# Fitting a minibinder to a RES domain-containing protein

How does a small helical protein grip a surface that is only partly greasy? This site on a RES domain-containing protein from Bacteroidota mixes aromatic rings, charged side chains and glycine-rich loops. A binder must cover the nonpolar patches while repaying polar groups for the water they lose.

Target: MDVFRISNCKFIDDLSGTGAAMYGGRWNSIGVHAVYTAGSGSLAMLESLVHFGGRIVGDYCQLALEIPDGLIQELKEESLPANWRESPPPDQLRYFGDQFISEGKFLALRLPSVLVPKEYNFLINPKHPDLNRLRVLVKSKIKFDDRLMKKGE

Starting binder, 68 residues: MNFTEKEKEILRKLKEEFLKKWYPDKEADDVSNEEFFEMLYEYSGPPDEKPDEEIKKSLRELIEVAQQ

The two are predicted to dock like this:
Amino acid sequence: MDVFRISNCKFIDDLSGTGAAMYGGRWNSIGVHAVYTAGSGSLAMLESLVHFGGRIVGDYCQLALEIPDGLIQELKEESLPANWRESPPPDQLRYFGDQFISEGKFLALRLPSVLVPKEYNFLINPKHPDLNRLRVLVKSKIKFDDRLMKKGE
Amino acid sequence: MNFTEKEKEILRKLKEEFLKKWYPDKEADDVSNEEFFEMLYEYSGPPDEKPDEEIKKSLRELIEVAQQ
Repeated sequence: MDVFRISNCKFIDDLSGTGAAMYGGRWNSIGVHAVYTAGSGSLAMLESLVHFGGRIVGDYCQLALEIPDGLIQELKEESLPANWRESPPPDQLRYFGDQFISEGKFLALRLPSVLVPKEYNFLINPKHPDLNRLRVLVKSKIKFDDRLMKKGE
Repeated sequence: MNFTEKEKEILRKLKEEFLKKWYPDKEADDVSNEEFFEMLYEYSGPPDEKPDEEIKKSLRELIEVAQQ
């Protein structure tokens, strides 16, 4: 399974999950290390645009990773609270990622995207013993097209 | 966003770990809240799924908590 991460190029090789631990995220509590990735390059760009808003600063890179099959746990959308798509997300969602990390059974958790129905993001456990089975496919510089960003504001 | 005392302690530890890894010549007490906010913004951006202004408030609160 190919997954995609976009970040400032300075940090693109960092799979420690420290950034997610600092703030928590939709799917993890503060202090829980996790690496957020998307199921496609286009979804990764969209997630990044929403995440950074109108503030894309510096050089951005894309990392494409291969997750071996059989190491992915799937979270069924039917198991989520009815308001899981809200922004800000209900705090309850953090416990799904926290439990996945704490259990340590799978390398990645497949999660539904709030932005694109029937597309998925993948939460990687940076402390999983099989982390070294992630294969880097591509690392490249990217640019966000100016038409994707609101000018003059 | 409200933070428990446990969350505040975790945030202080994260600031120390972050600076140790990426800015090893800097001490946590020598980095202003605003400077640390810019470092974090470059590192991972704000928390997912929030309007920019709300995200900025959350980051400022987290930084202030981490430095207390």

Nothing here is measured in a laboratory: every structure and every outcome is a computed prediction. Each round makes replacements in the parent, the best binder so far, and only an improvement is carried forward.

## 1. M1Q/I10A/Y43V/K50I

Binder Tyr43 lies against target Phe11, Asp14, Thr18 and Gly19 and hydrogen-bonds to that aspartate. Binder Ile10 and Lys50 only graze the target, and Met1 has no stable contact. Is predicted binding gained or reduced?

Result: Reduced, and the variant cannot be placed reliably. Valine lacks tyrosine's ring and hydroxyl, a plausible cause, though four replacements arrive together.

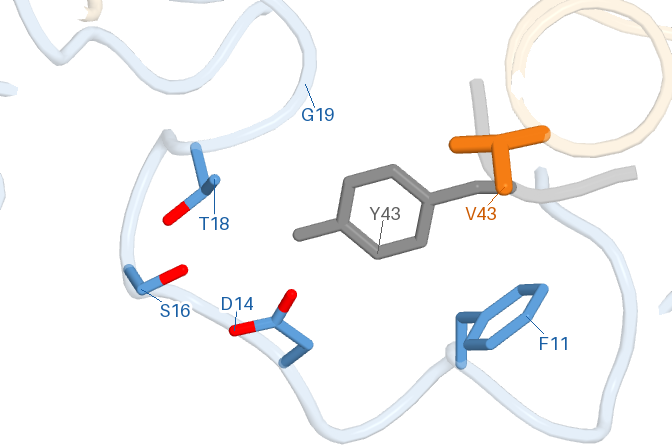
Y43V on the parent's pose near target Phe11, Asp14 and Thr18, with the old side chain gray, the new one orange and target residues blue. Throughout, dashed lines are the polar contacts of just the one model drawn; a bond that most other predictions lack is treated as absent in the text.

## 2. Y41S

Binder Tyr41, in helix 2, rests against target Arg55. With serine there, does predicted binding go down?

Result: Yes, it goes down, and no dependable pose emerges. An aromatic ring offers arginine a broad face, which serine is probably too small to replace.

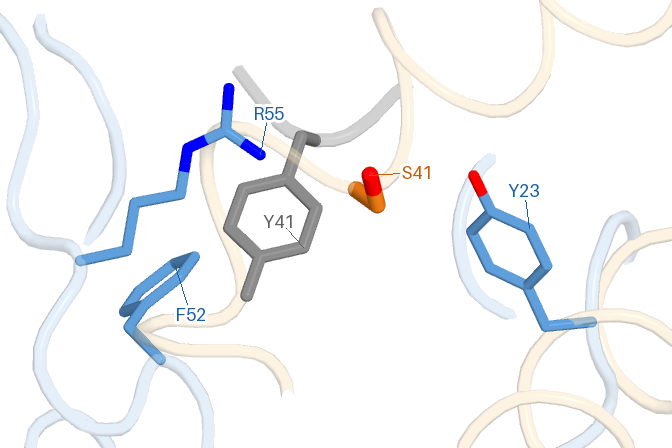
Y41S on the parent's pose, with target Tyr23, Phe52 and Arg55.

## 3. L59N

Binder Leu59, in helix 3, leans on target Tyr23. Is the asparagine variant expected to be a poorer binder than the parent?

Result: No, a better one, and it becomes the parent. Asn59 only brushes that tyrosine, and contacts fade between binder Phe18 and target Met22, and between binder Glu38 and Tyr41 and target Arg55. These contacts do not explain the gain.

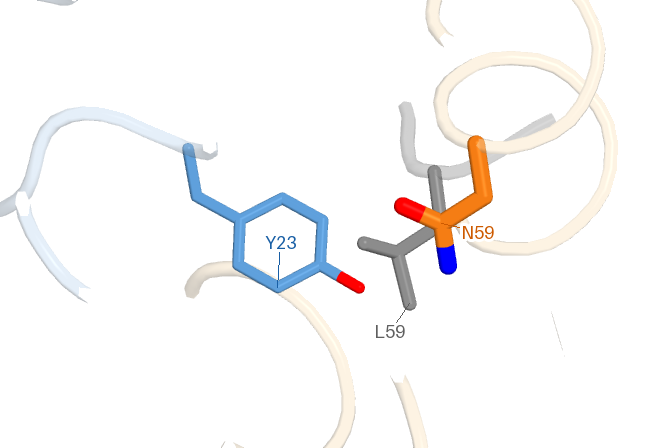
L59N beside target Tyr23.

## 4. P47G

Binder Pro47, in the loop after helix 2, sits against target Tyr23. For predicted binding, is glycine an upgrade or a downgrade?

Result: A downgrade. Gly47 holds no stable contact, the pose shifts, and binder Ser44 and Pro46 lose their backbone hydrogen bonds to target His51. Binder Glu49 also approaches target Glu47, so repulsion may add to the cost.

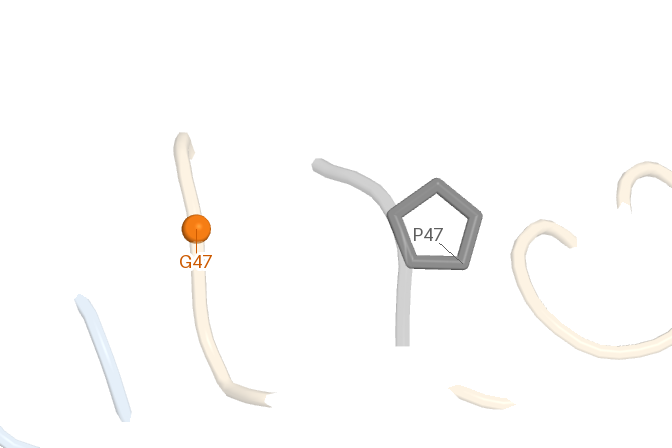
P47G, with the parent laid onto the new pose.

## 5. E7D/L14F/L40V/S44N

Binder Leu14 covers target Ala21 and Met22, while binder Leu40 covers target Met22 and Tyr23. Binder Ser44 makes a backbone hydrogen bond to target His51, and Glu7 skims target Ile30. What is the verdict?

Result: Strongly detrimental in the prediction, with no trustworthy pose. Phenylalanine may crowd the nonpolar patch, but no single replacement can be blamed.

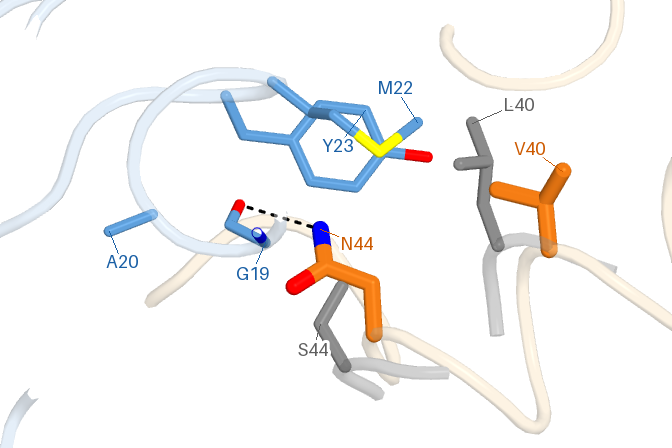
S44N and L40V with target Gly19, Ala20, Met22 and Tyr23.

## 6. F18L/P46A

Binder Pro46 nestles against target His51 and Phe52, with a backbone hydrogen bond to the histidine. Binder Phe18 hardly reaches target Met22. Is modelled binding gained or reduced?

Result: Greatly reduced, and the binder's placement is uncertain. Losing proline's ring may loosen the loop, although F18L could contribute.

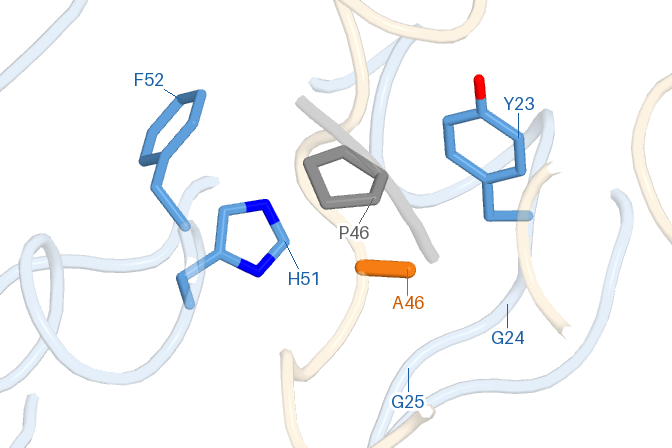
P46A on the parent's pose, near target Tyr23, His51 and Phe52.

## 7. F36L/P47G/D48E/E49R

In the binder's loop, Pro47 meets target Tyr23, Glu49 meets target Val50, and Asp48 grazes target Gly25, Arg26 and Pro89. Binder Phe36 brushes target Met22. Does predicted binding fall?

Result: No, it rises sharply, and all four replacements enter the parent. In a shifted pose, binder Gly47 and Arg49 form backbone-to-backbone hydrogen bonds with target Arg26 and Gly24, respectively. Arg49 also lies on target Tyr23. Binder Glu48 fits against target Gly19, Ala20 and Tyr36, hydrogen-bonding to the alanine's backbone, while binder Leu36 has no lasting contact.

Recall that P47G alone was unfavorable. With new neighbors, glycine's flexibility may let the loop follow the target's backbone, but the credit belongs to the set.

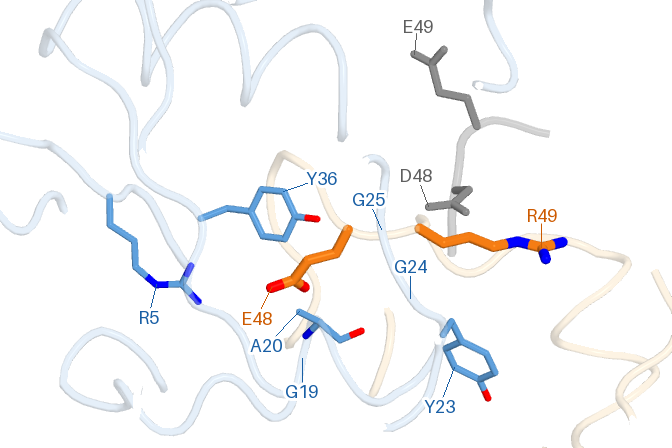
D48E and E49R, with the parent laid onto the new pose, near target Ala20, Tyr23, Gly24 and Tyr36.

## 8. K50T

Binder Lys50 runs along target His51 and hydrogen-bonds to its backbone. Does threonine make a poorer predicted binder?

Result: Yes, a poorer one. Thr50 still touches the histidine but loses the bond, probably for lack of reach. Binder Arg49 and Lys56 also come near target Arg94 and Arg55, respectively, pairing like charges.

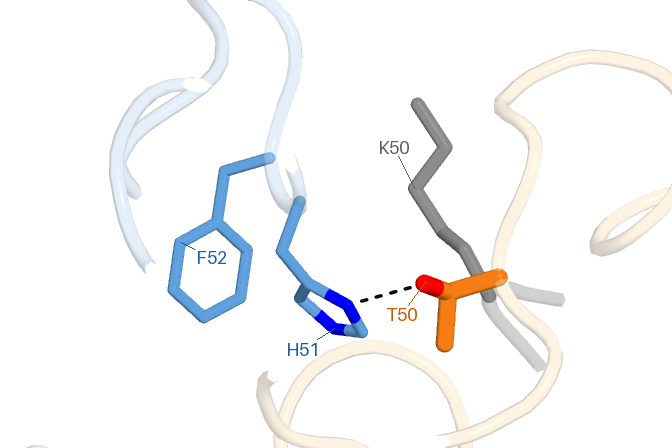
K50T with target His51 and Phe52.

## 9. L40V/P46S

Binder Leu40 covers target Met22 and Tyr23, and binder Pro46 now sits against target Glu47, Ser48 and His51. Is this pair a predicted upgrade or downgrade?

Result: A downgrade. Val40 keeps both partners. Ser46 hydrogen-bonds to the backbone of target Ile6, but binder Ser44 and Gly45 lose their bonds to target His51. The loop seems to make a poor trade, though neither replacement is isolated here.

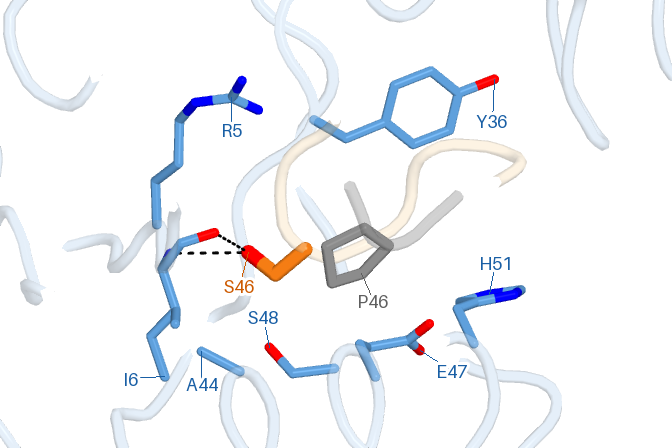
P46S among target Ile6, Glu47, Ser48 and His51.

## 10. F3V/Y43N

Binder Phe3 contacts target Tyr23 and Ile30. Binder Tyr43 spans target Phe11, Thr18 and Gly19 and hydrogen-bonds to target Asp14. What is the verdict on removing both rings?

Result: Predicted to be highly detrimental, with no reliable pose. The smaller side chains probably leave nonpolar surface uncovered, but their effects cannot be separated.

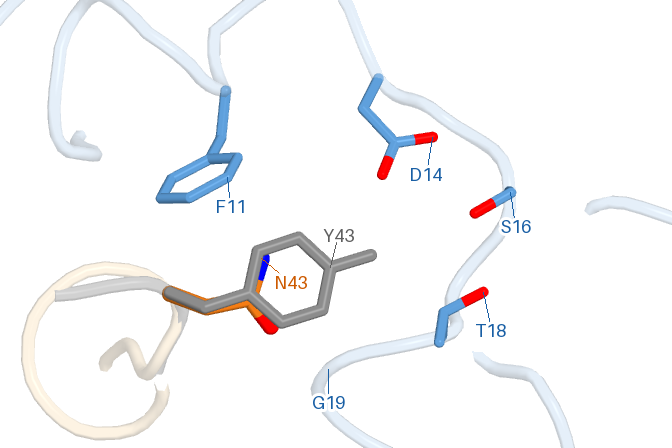
Y43N with target Phe11, Asp14, Thr18 and Gly19.

## 11. E7K/L11M

In binder helix 1, Glu7 and Leu11 both touch target Ile30, and the leucine also meets target Met22 and Tyr23. Is computed binding gained or reduced?

Result: Reduced. Lys7 still reaches target Ile30, but Met11 keeps only target Tyr23, and binder Phe3 loses its hold on both. The pair apparently unsettles this nonpolar cluster.

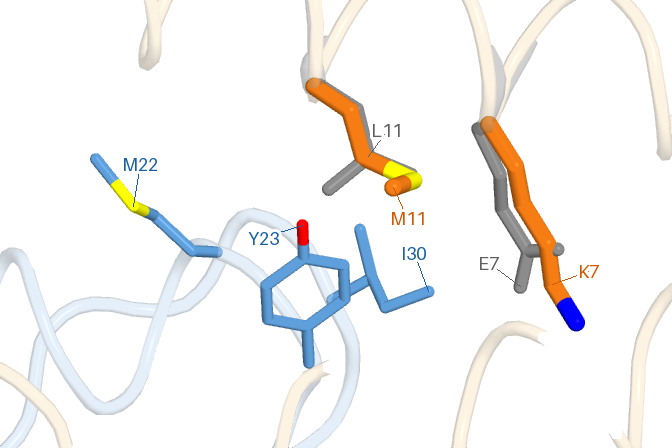
L11M and E7K with target Met22, Tyr23 and Ile30.

## 12. E34K/R49P

Binder Arg49 rests on target Tyr23 and pairs backbones with target Gly24, while binder Glu34 has no regular partner. Does predicted binding go down?

Result: Yes, steeply. Pro49 touches target Gly24 and Gly25 without the hydrogen bond, perhaps because proline has no backbone NH to donate. Lys34 finds no partner either, and binder Glu38 and Tyr41 let go of target Arg55, so the charge reversal may matter too.

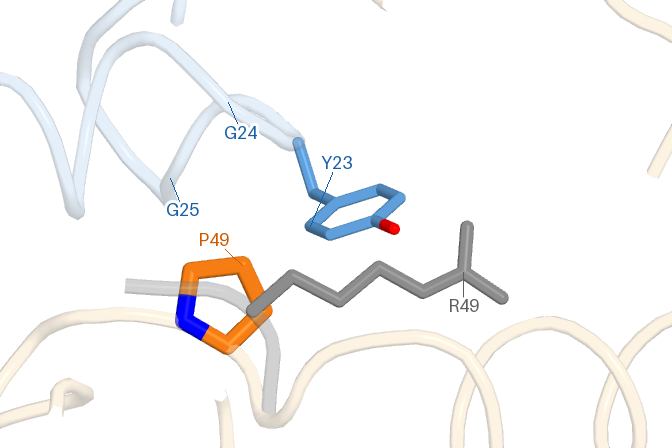
R49P with target Tyr23, Gly24 and Gly25.

## 13. L36F/L40V

In binder helix 2, Leu36 has no stable contact, and Leu40 covers target Met22 and Tyr23. Is this variant expected to bind more poorly than the parent?

Result: No, it is predicted to bind better and becomes the parent. The restored Phe36 grazes both target residues, Val40 keeps target Tyr23, and binder Glu42 gains a hydrogen bond to target Asn8. The larger ring may complement the smaller valine, which appeared in two losing combinations earlier.

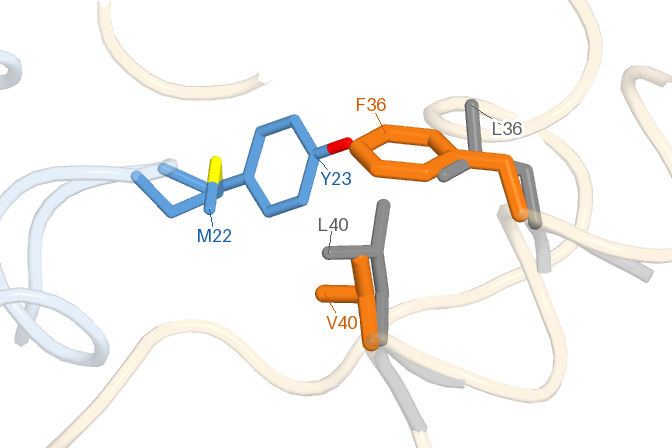
L40V and L36F with target Met22 and Tyr23.

## 14. I10V/P46S

Binder Ile10 skims target Ile30 and Gly31, and binder Pro46 presses on target Glu47 and Ser48. For modelled binding, is this an upgrade or a downgrade?

Result: A large downgrade. The pose shifts, and Ser46 meets target Ala20 and Tyr36 and bonds to the backbone of target Gly24. Val10 has no steady partner, and binder Phe3, Glu7 and Leu11 lose contacts, suggesting that helix 1 is displaced.

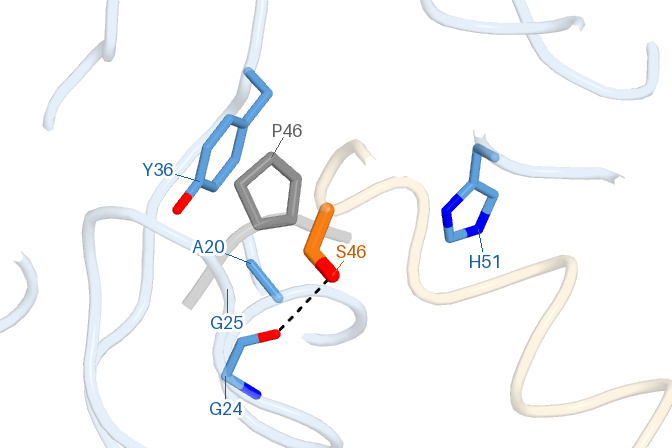
P46S, with the parent laid onto the new pose, near target Ala20, Gly24 and Tyr36.

## 15. P46S/E64A

Binder Pro46 lies against target Glu47 and Ser48, whereas Glu64, in binder helix 3, has no stable contact. What is the verdict?

Result: Strongly detrimental to predicted binding. Ala64 stays unengaged, and Ser46 bonds to the backbone of target Ile6. Binder Ser44 and Gly45 lose their hydrogen bonds to target His51, as does binder Gly47 to target Arg26, which points toward the serine.

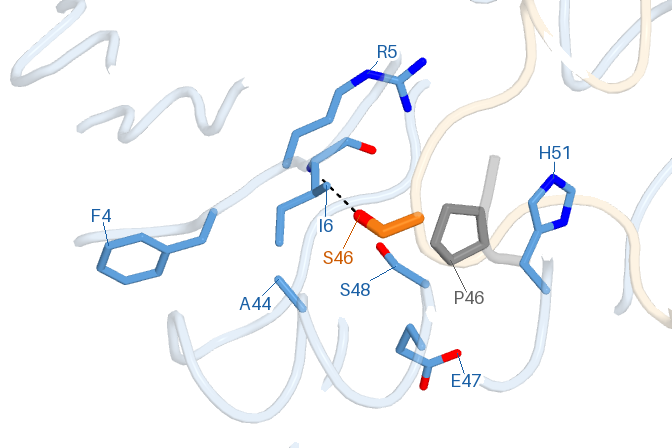
P46S with target Ile6, Glu47, Ser48 and His51.

## 16. P46S

Now only binder Pro46, next to target Glu47 and Ser48, changes. Is predicted binding gained or reduced?

Result: Greatly reduced, so this replacement suffices on its own. Ser46 merely brushes target Tyr36 and His51, and the same neighboring hydrogen bonds vanish as in round 15. Proline probably holds the loop in shape for those bonds, consistent with every serine or alanine variant tried here.

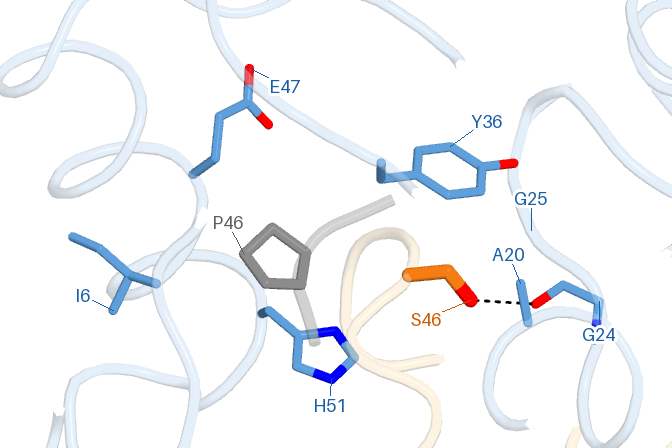
P46S with target Tyr36, Glu47 and His51.

## What this target wants

The best design comes from round 13 and carries L40V/P47G/D48E/E49R/L59N. It is predicted to bind far better than the start, with a confidently modelled interface.

Final binder: MNFTEKEKEILRKLKEEFLKKWYPDKEADDVSNEEFFEMVYEYSGPGERKPDEEIKKSNRELIEVAQQ

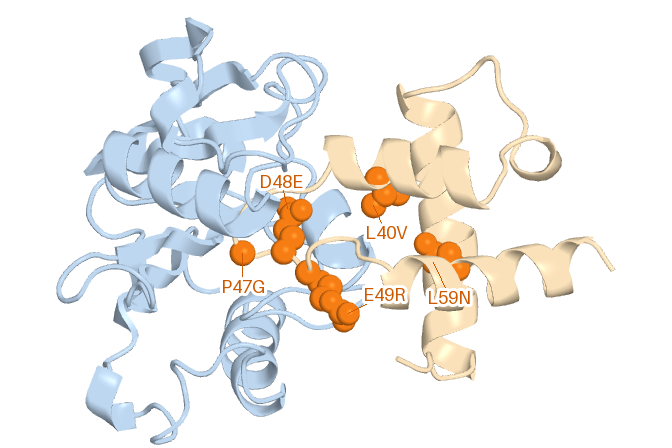
The final complex, with the target pale blue, the binder pale orange and side chains that differ from the start as orange spheres.

The predictions favor a binder loop shaped for hydrogen bonding: Ser44 and Gly45 engaging target His51, a rigid Pro46, then Gly47, Glu48 and Arg49 together. In the final model, Gly47 and Arg49 pair with the target's backbone, and Glu48 forms a salt bridge with target Arg5. At binder position 50, long lysine is preferred to threonine.

Around that loop, they favor aromatic binder residues, with Tyr41 against target Phe52 and Arg55 and, less directly tested, Tyr43 by target Phe11 and Asp14. Nonpolar binder Phe3, Leu11, Leu14 and Val40 cover the target's Met22, Tyr23 and Ile30 patch, where polar binder Asn59 ends up hydrogen-bonded to the tyrosine. Binder Lys21 and Glu38, never varied, form salt bridges with target Asp14 and Arg55.

The predictions argue against serine at binder positions 41 and 46 and against introducing Gly47 alone. More tentatively, they disfavor proline at 49, small side chains at 43, and like charges facing across the interface.